The starting design was a helical minibinder of 89 residues that sat against the helices and strands of its target, the quinol monooxygenase YgiN from Actinomycetes. All structures and binding outcomes described here were computed, and none came from an assay.

Target sequence: MSFVQVIEFDTQREEDVQRLMDEWRETTAGESTATHTTLTREHGRPGHYVTIVQFPSYEEAMRNSRLPETDEMSRRMQELCDGPPRFLDLDVIRDEDL

Starting design: HIDRRRQAGRERAADEARRLLEELPDGAGFFEKLRLLSQLTQIAESGSDEVADALAERIEELAEQFIEEATDPAEIRLFESIRAYADSL

Folding the sequences together gives this model.
Amino acid sequence: MSFVQVIEFDTQREEDVQRLMDEWRETTAGESTATHTTLTREHGRPGHYVTIVQFPSYEEAMRNSRLPETDEMSRRMQELCDGPPRFLDLDVIRDEDL
Amino acid sequence: HIDRRRQAGRERAADEARRLLEELPDGAGFFEKLRLLSQLTQIAESGSDEVADALAERIEELAEQFIEEATDPAEIRLFESIRAYADSL
Repeated sequence: MSFVQVIEFDTQREEDVQRLMDEWRETTAGESTATHTTLTREHGRPGHYVTIVQFPSYEEAMRNSRLPETDEMSRRMQELCDGPPRFLDLDVIRDEDL
Repeated sequence: HIDRRRQAGRERAADEARRLLEELPDGAGFFEKLRLLSQLTQIAESGSDEVADALAERIEELAEQFIEEATDPAEIRLFESIRAYADSL
């Protein structure tokens, strides 16, 4: 069963966040178990962001969570953010193209 | 009727917290520790005062443990802020 990790965070430094994500993608190609990622800004709530990351399974998401690269990304992200993030662990029960 | 709903809510929160704690691997890294503390805080925020009080104590204990294990000052500062927030729950 595929799995989605939702991470909500606050920042005033969106450009730095996007550069960090570009850097992470370039340096971890082939190591991450994520299959898709979407970065969003909450409409009408400046400074609040939601990243949505898809994985083939919960186990693959947990493998990604244990990567040293994930720790490095997290430490650098937290330097850019206002406070700790929030997490939702979601099992995908329906996924349709319209 | 209300007492049964409150007891069921406490049991669900305790079960969820226990599962999260069991899933933390030996030698967990920064991301996994942050995720655990954040998720426990989220449960505490959405629960009854009893749930929040119980989880606040556990969150403080875990944050203190993670502070003792950390060597990076930025990690220590973050875990200290979570410990402080848990005290306000």

Binder helix 2 supplied most of the interface. Its F30, F31 and E32 lay against the target's helical stretch from S65 to Q78, while R35, S38, Q39, Q42 and E45 followed target P85 to D89. Helix 4 reached target R75, Q78 and P84, and helix 1 met target Y58. All substitutions below were in the binder, and each candidate was built on the running best and compared with it.

The first candidate carried E23R and Q42R, and its predicted hold on the target was looser. In helix 1, R23 rested against target Y58 without the hydrogen bond E23 had made. In helix 2, Q42 had lain against target R86 and hydrogen-bonded to the F87 backbone, whereas R42 met only L88. The lost bonds, or a positive charge placed near target R86, may have been responsible.

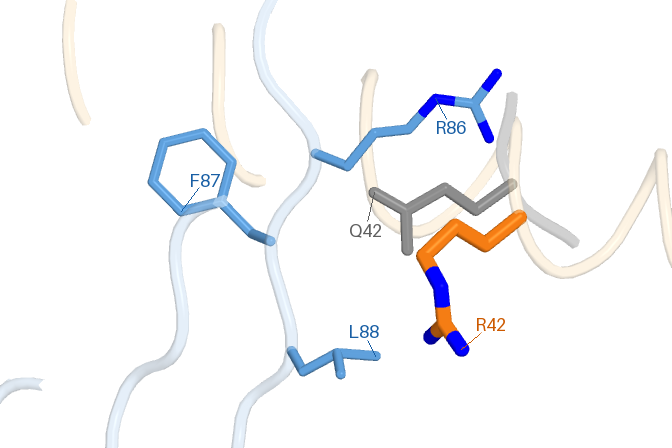
Q42R beside target R86, F87 and L88, with the old side chain gray, the new one orange and the target's residues blue. Dashes in these pictures mark polar contacts in a single prediction; some don't hold up in repeat predictions, and the text doesn't count them.

Q39L with L78T was predicted to be beneficial for binding. In helix 2, leucine gave up the hydrogen bond from Q39 to target D89 but stayed against target F87, whose ring suits a nonpolar neighbour. In helix 4, the smaller T78 only grazed target Q78, where L78 had made firm contact. Neither substitution could be credited alone, and both entered the running best.

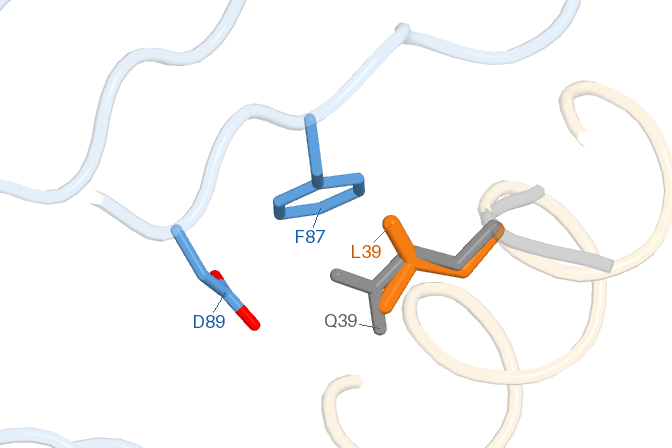
Q39L with target F87 and D89.

Computed affinity following E23L and L34M turned out essentially unchanged. L23 lost the hydrogen bond to target Y58, suggesting that this bond was dispensable. In helix 2, the similarly nonpolar M34 took over the contacts of L34 with target Q78 and P85. Neither was kept.

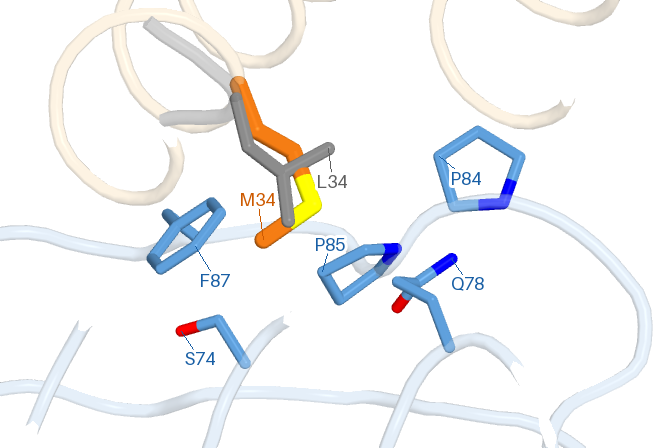
L34M among target Q78, P84, P85 and F87.

The next change was R35V with I82H, and the modelled hold was looser. R35 had stretched from helix 2 across target M62 and F87 and formed a salt bridge with D89, while the short, uncharged valine retained only F87. In helix 4, H82 met target P84 as isoleucine had, so losing the arginine seemed the likelier cause.

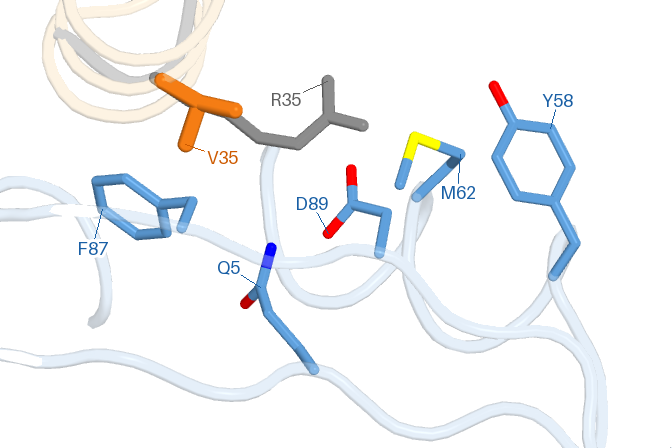
R35V near target M62, F87 and D89.

R19E with S38D was likely neutral for binding, relative to the running best. Position 19 in helix 1 lost a faint contact with target Y58. In helix 2, D38 gained a salt bridge to target R86 and hydrogen-bonded to the backbone of F87 instead of P85. Binder R77 meanwhile lost its salt bridge to target E79, perhaps offsetting the gain. The pair was dropped.

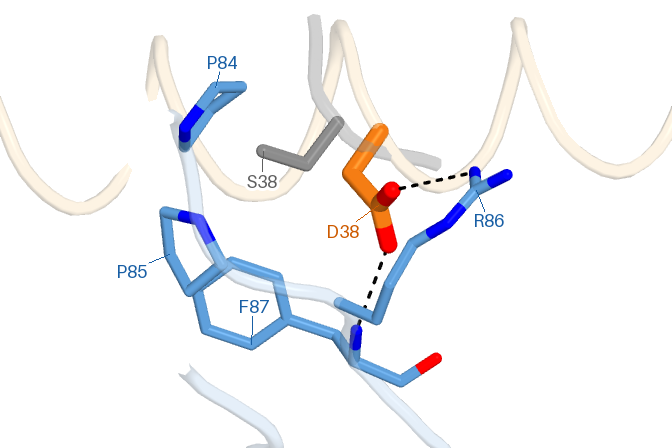
S38D alongside target P85, R86 and F87.

Predicted affinity following F31M and T78H was far lower. The F31 ring had nestled among target I7, S65, T70, S74 and F87, and methionine no longer reached I7 or T70. H78 added a hydrogen bond to the backbone of target Q78. A flexible chain plausibly filled the ring's pocket poorly, although the histidine could also have contributed.

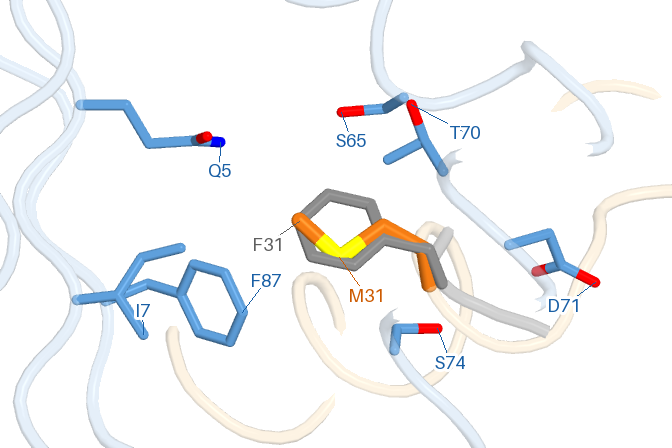
F31M among target I7, S65, T70, S74 and F87.

With L39K and T78L, the computed hold on the target became looser. K39 remained against target F87 and added a salt bridge to D89, while L78 spread over target R75, Q78 and E79. These added contacts did not explain the decline, though stripping water from a lysine can cost more than its salt bridge returns.

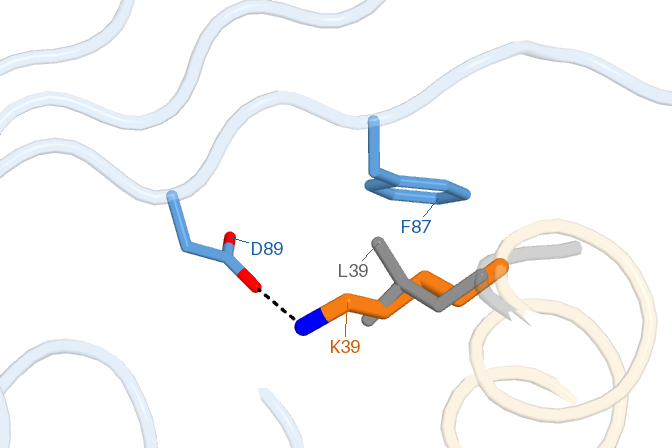
L39K beside target F87 and D89.

F30V with T78L was predicted to be neutral for binding. At the start of helix 2, valine kept contact with target S74 and R75 but fell short of Q78. L78 lay against target Q78, G83 and P84. Position 30 apparently tolerated a smaller nonpolar side chain in this pairing, but the running best stayed as it was.

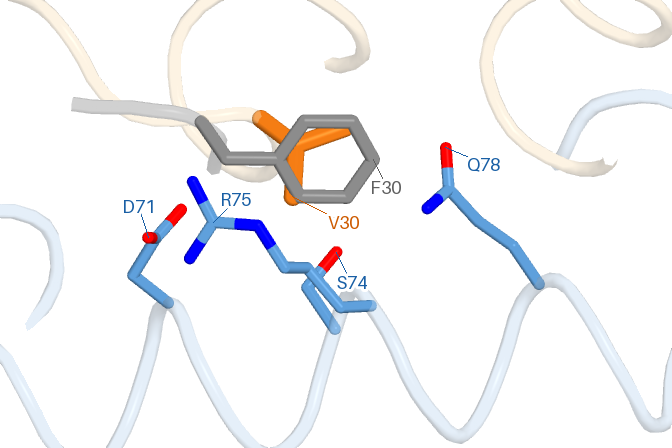
F30V facing target D71, S74, R75 and Q78.

Modelled affinity after R19V and F31Q came out lower. V19 lost only a glancing contact with target Y58. Q31 gained a hydrogen bond to target S74 but abandoned I7 and F87, which suggested that a polar amide could not replace the ring against these nonpolar residues.

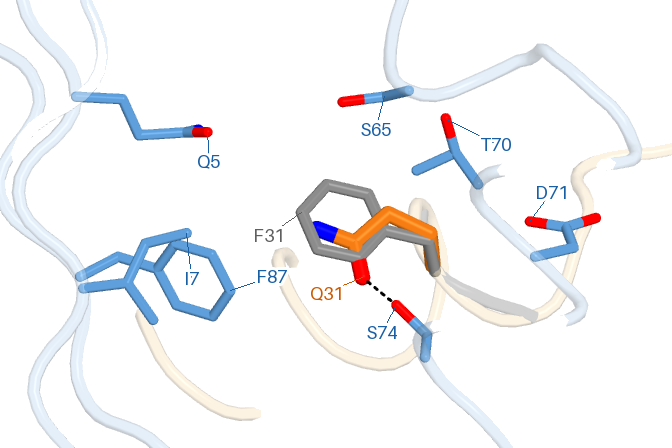
F31Q with target I7, S65, T70, S74 and F87.

Another candidate combined L39A and T78L, and its predicted hold was far looser. Alanine made no lasting contact with the target, and binder F30 and L34 both lost target Q78. L78 touched target R75, Q78 and E79, as it had beside L39K. Those two candidates differed only at position 39, so the steeper fall here pointed to a need for a side chain long enough to reach target F87.

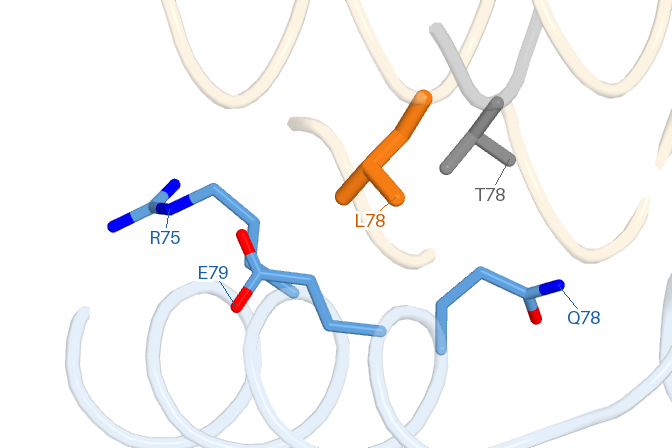
T78L next to target R75, Q78 and E79.

G47A with A74V was likely beneficial for binding, according to the predictions. In helix 4, A74 had touched target E79, and the bulkier valine reached R75 too, plausibly using the nonpolar stems of these charged residues. Loop position 47 had no steady target contact before or after, though alanine might have stiffened the loop. Both substitutions were carried forward, with their separate effects unknown.

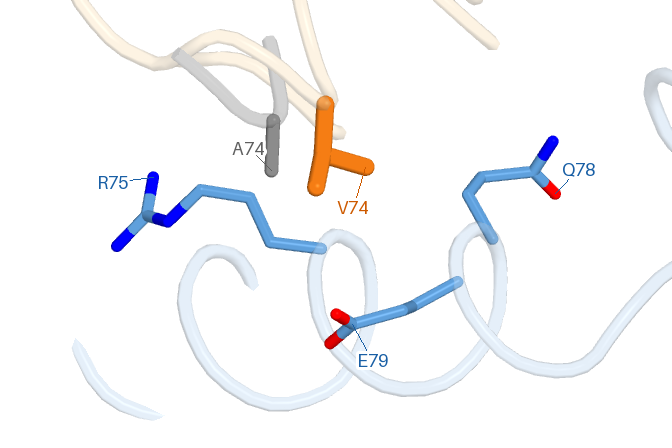
A74V beside target R75, Q78 and E79.

Computed affinity following G29Y and E32Y was far lower. Loop residue G29 had scarcely met target D71, whereas Y29 pressed against R66 and D71. Position 32 left target S65 and R66 for M62, and binder E75 came close to the like-charged target D71. Crowding in the loop and this repulsion were both possible causes.

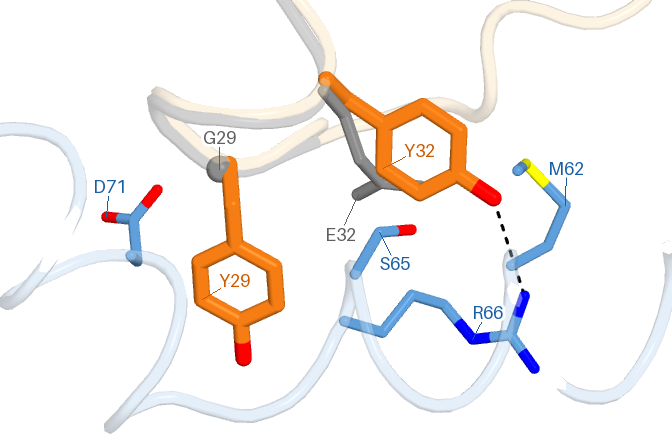
E32Y and G29Y near target M62, S65, R66 and D71.

The change to F30V and F31H left the modelled hold neither appreciably tighter nor looser. V30 again lost target Q78. H31 lost target I7 but kept T70 and F87 and hydrogen-bonded to S74. Set beside the methionine and glutamine candidates, this suggested that a flat aromatic ring suited the pocket even when polar. The pair was not adopted.

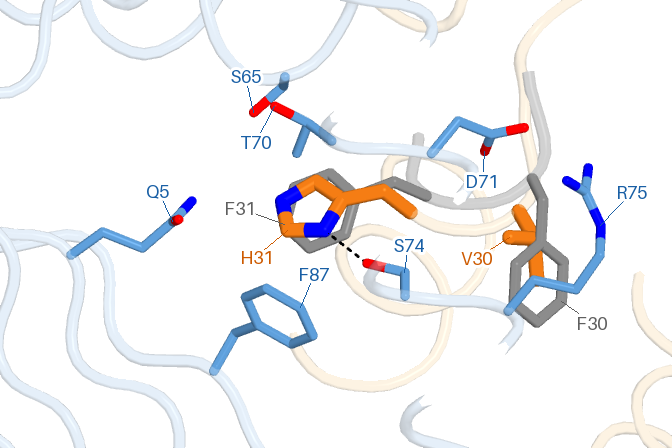
F31H and F30V among target S65, T70, D71, S74, R75 and F87.

V74A with T78L was predicted to be detrimental to binding. Alanine lost target R75 and only brushed E79, and binder D72 and E75 also stopped resting against R75. L78 added contact with target P84. The result fitted a useful role for valine at position 74, without isolating it.

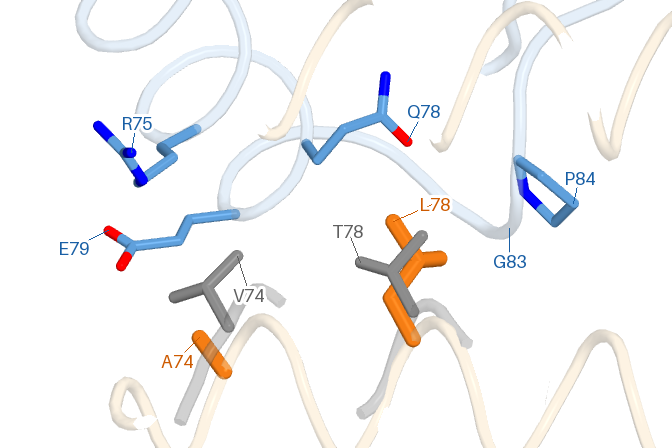
V74A and T78L with target R75, Q78, E79 and P84.

Expected affinity after L34Y and E75Y turned out far lower. Y34 kept the leucine's contacts and added target F87, but binder F31 lost target I7, possibly displaced by the larger neighbour. In helix 4, Y75 still lay against target R75 but could not form the glutamate's salt bridge. Either effect could have mattered.

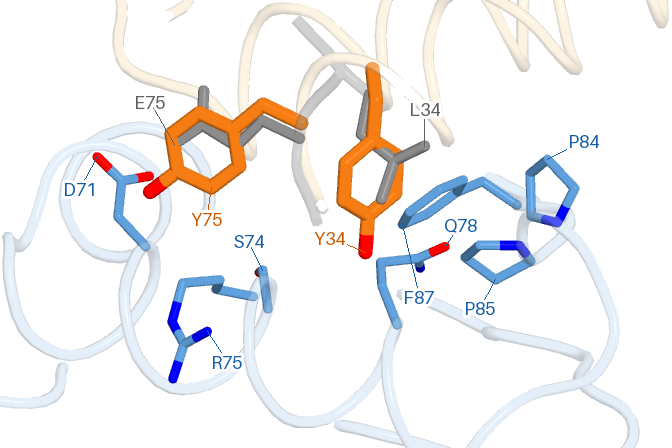
L34Y and E75Y near target R75, Q78, P85 and F87.

With Q42N and V51L, the predicted hold on the target was tighter. The shorter N42 kept the hydrogen bond to the target F87 backbone and formed another with R86. Nearby, binder S38 moved its hydrogen bond from the backbone of target P85 to that of F87, and binder F31 reached target Q5. Asparagine may have fitted the strand better, though L51 in helix 3, which had no steady target contact, could have acted through the fold. Both joined the running best.

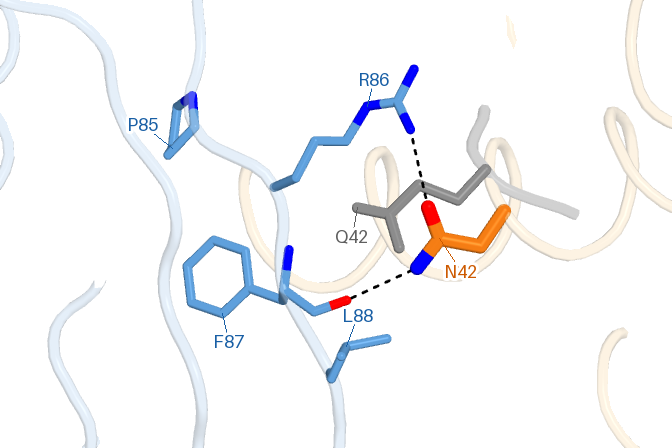
Q42N along target P85, R86, F87 and L88.

F31H with E32W was computed to be neutral for binding. Histidine lost target Q5 and I7 but again kept F87 and hydrogen-bonded to S74. Tryptophan retained the contacts of E32 with target S65 and R66 and added M62, so bulk at position 32 did not seem harmful in itself. Neither was retained.

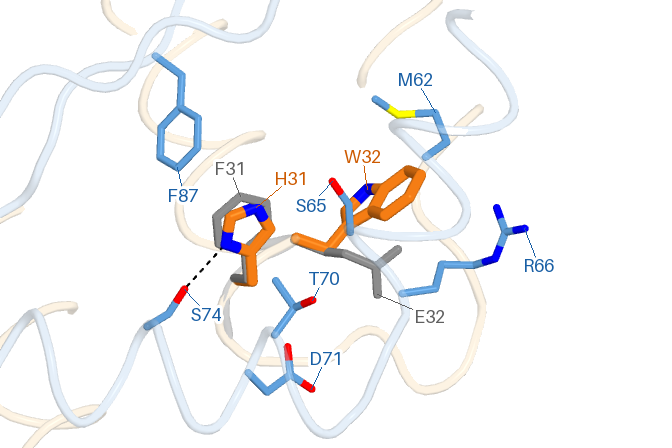
F31H and E32W among target M62, S65, R66, S74 and F87.

Predicted affinity following T41Y and S81W was about the same. Both original residues had only skimmed the target. Y41 in helix 2 now leaned on target R86, and W81 in helix 4 covered target D82, G83 and P84. The extra contact brought no evident benefit, and the pair was set aside.

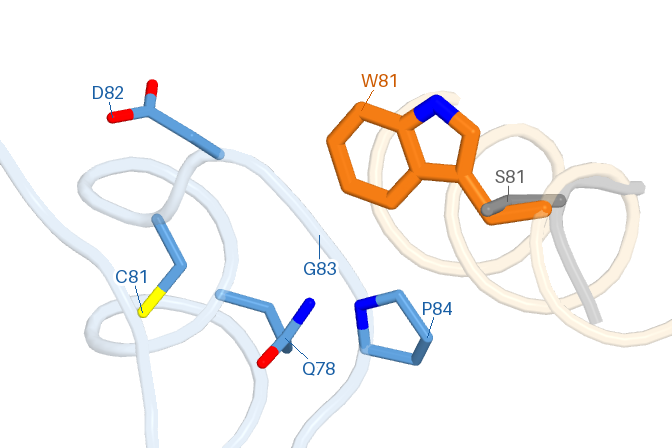
S81W beside target D82, G83 and P84.

The change to S38T and V74G made the modelled hold looser. The branched threonine lost the serine's hydrogen bond to the target F87 backbone and only grazed the strand. Glycine gave up target R75 and Q78, hardly reached E79 and may also have weakened helix 4. Either substitution could have accounted for the decline.

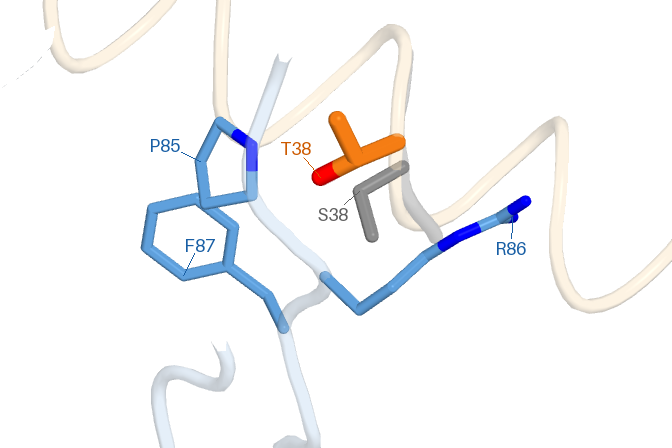
S38T with target P85, R86 and F87.

The best design overall was the candidate that added Q42N and V51L to the earlier Q39L, L78T, G47A and A74V. It was predicted to bind far better than the starting design, and its interface was modelled with confidence.

Final design: HIDRRRQAGRERAADEARRLLEELPDGAGFFEKLRLLSLLTNIAESASDELADALAERIEELAEQFIEEATDPVEIRTFESIRAYADSL

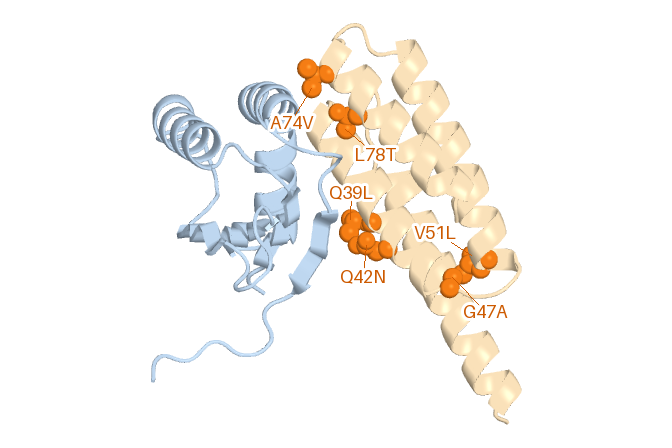
The whole final complex, with the target pale blue, the binder pale orange and the side chains that differ from the start shown as orange spheres.

Because substitutions came in pairs, preferences at single positions remained inferences. The predictions favored an interface carried by binder helix 2 around target F87. That meant an aromatic ring at 31 (phenylalanine, with histidine tolerated), leucine or methionine at 34, arginine at 35 to reach target D89, and leucine at 39. Along the target strand, they favored compact hydrogen-bonding side chains, with serine or aspartate at 38 and asparagine at 42. On helix 4, they favored valine at 74, glutamate at 75 opposite target R75, and threonine at 78.

The predictions went against candidates that removed the ring at binder position 31, cut back 35 or 74, or put alanine or lysine at 39, threonine at 38 or arginine at 42. They strongly disfavored paired tyrosines at 29 and 32 or at 34 and 75, and gave no reward for large aromatics at 41 and 81.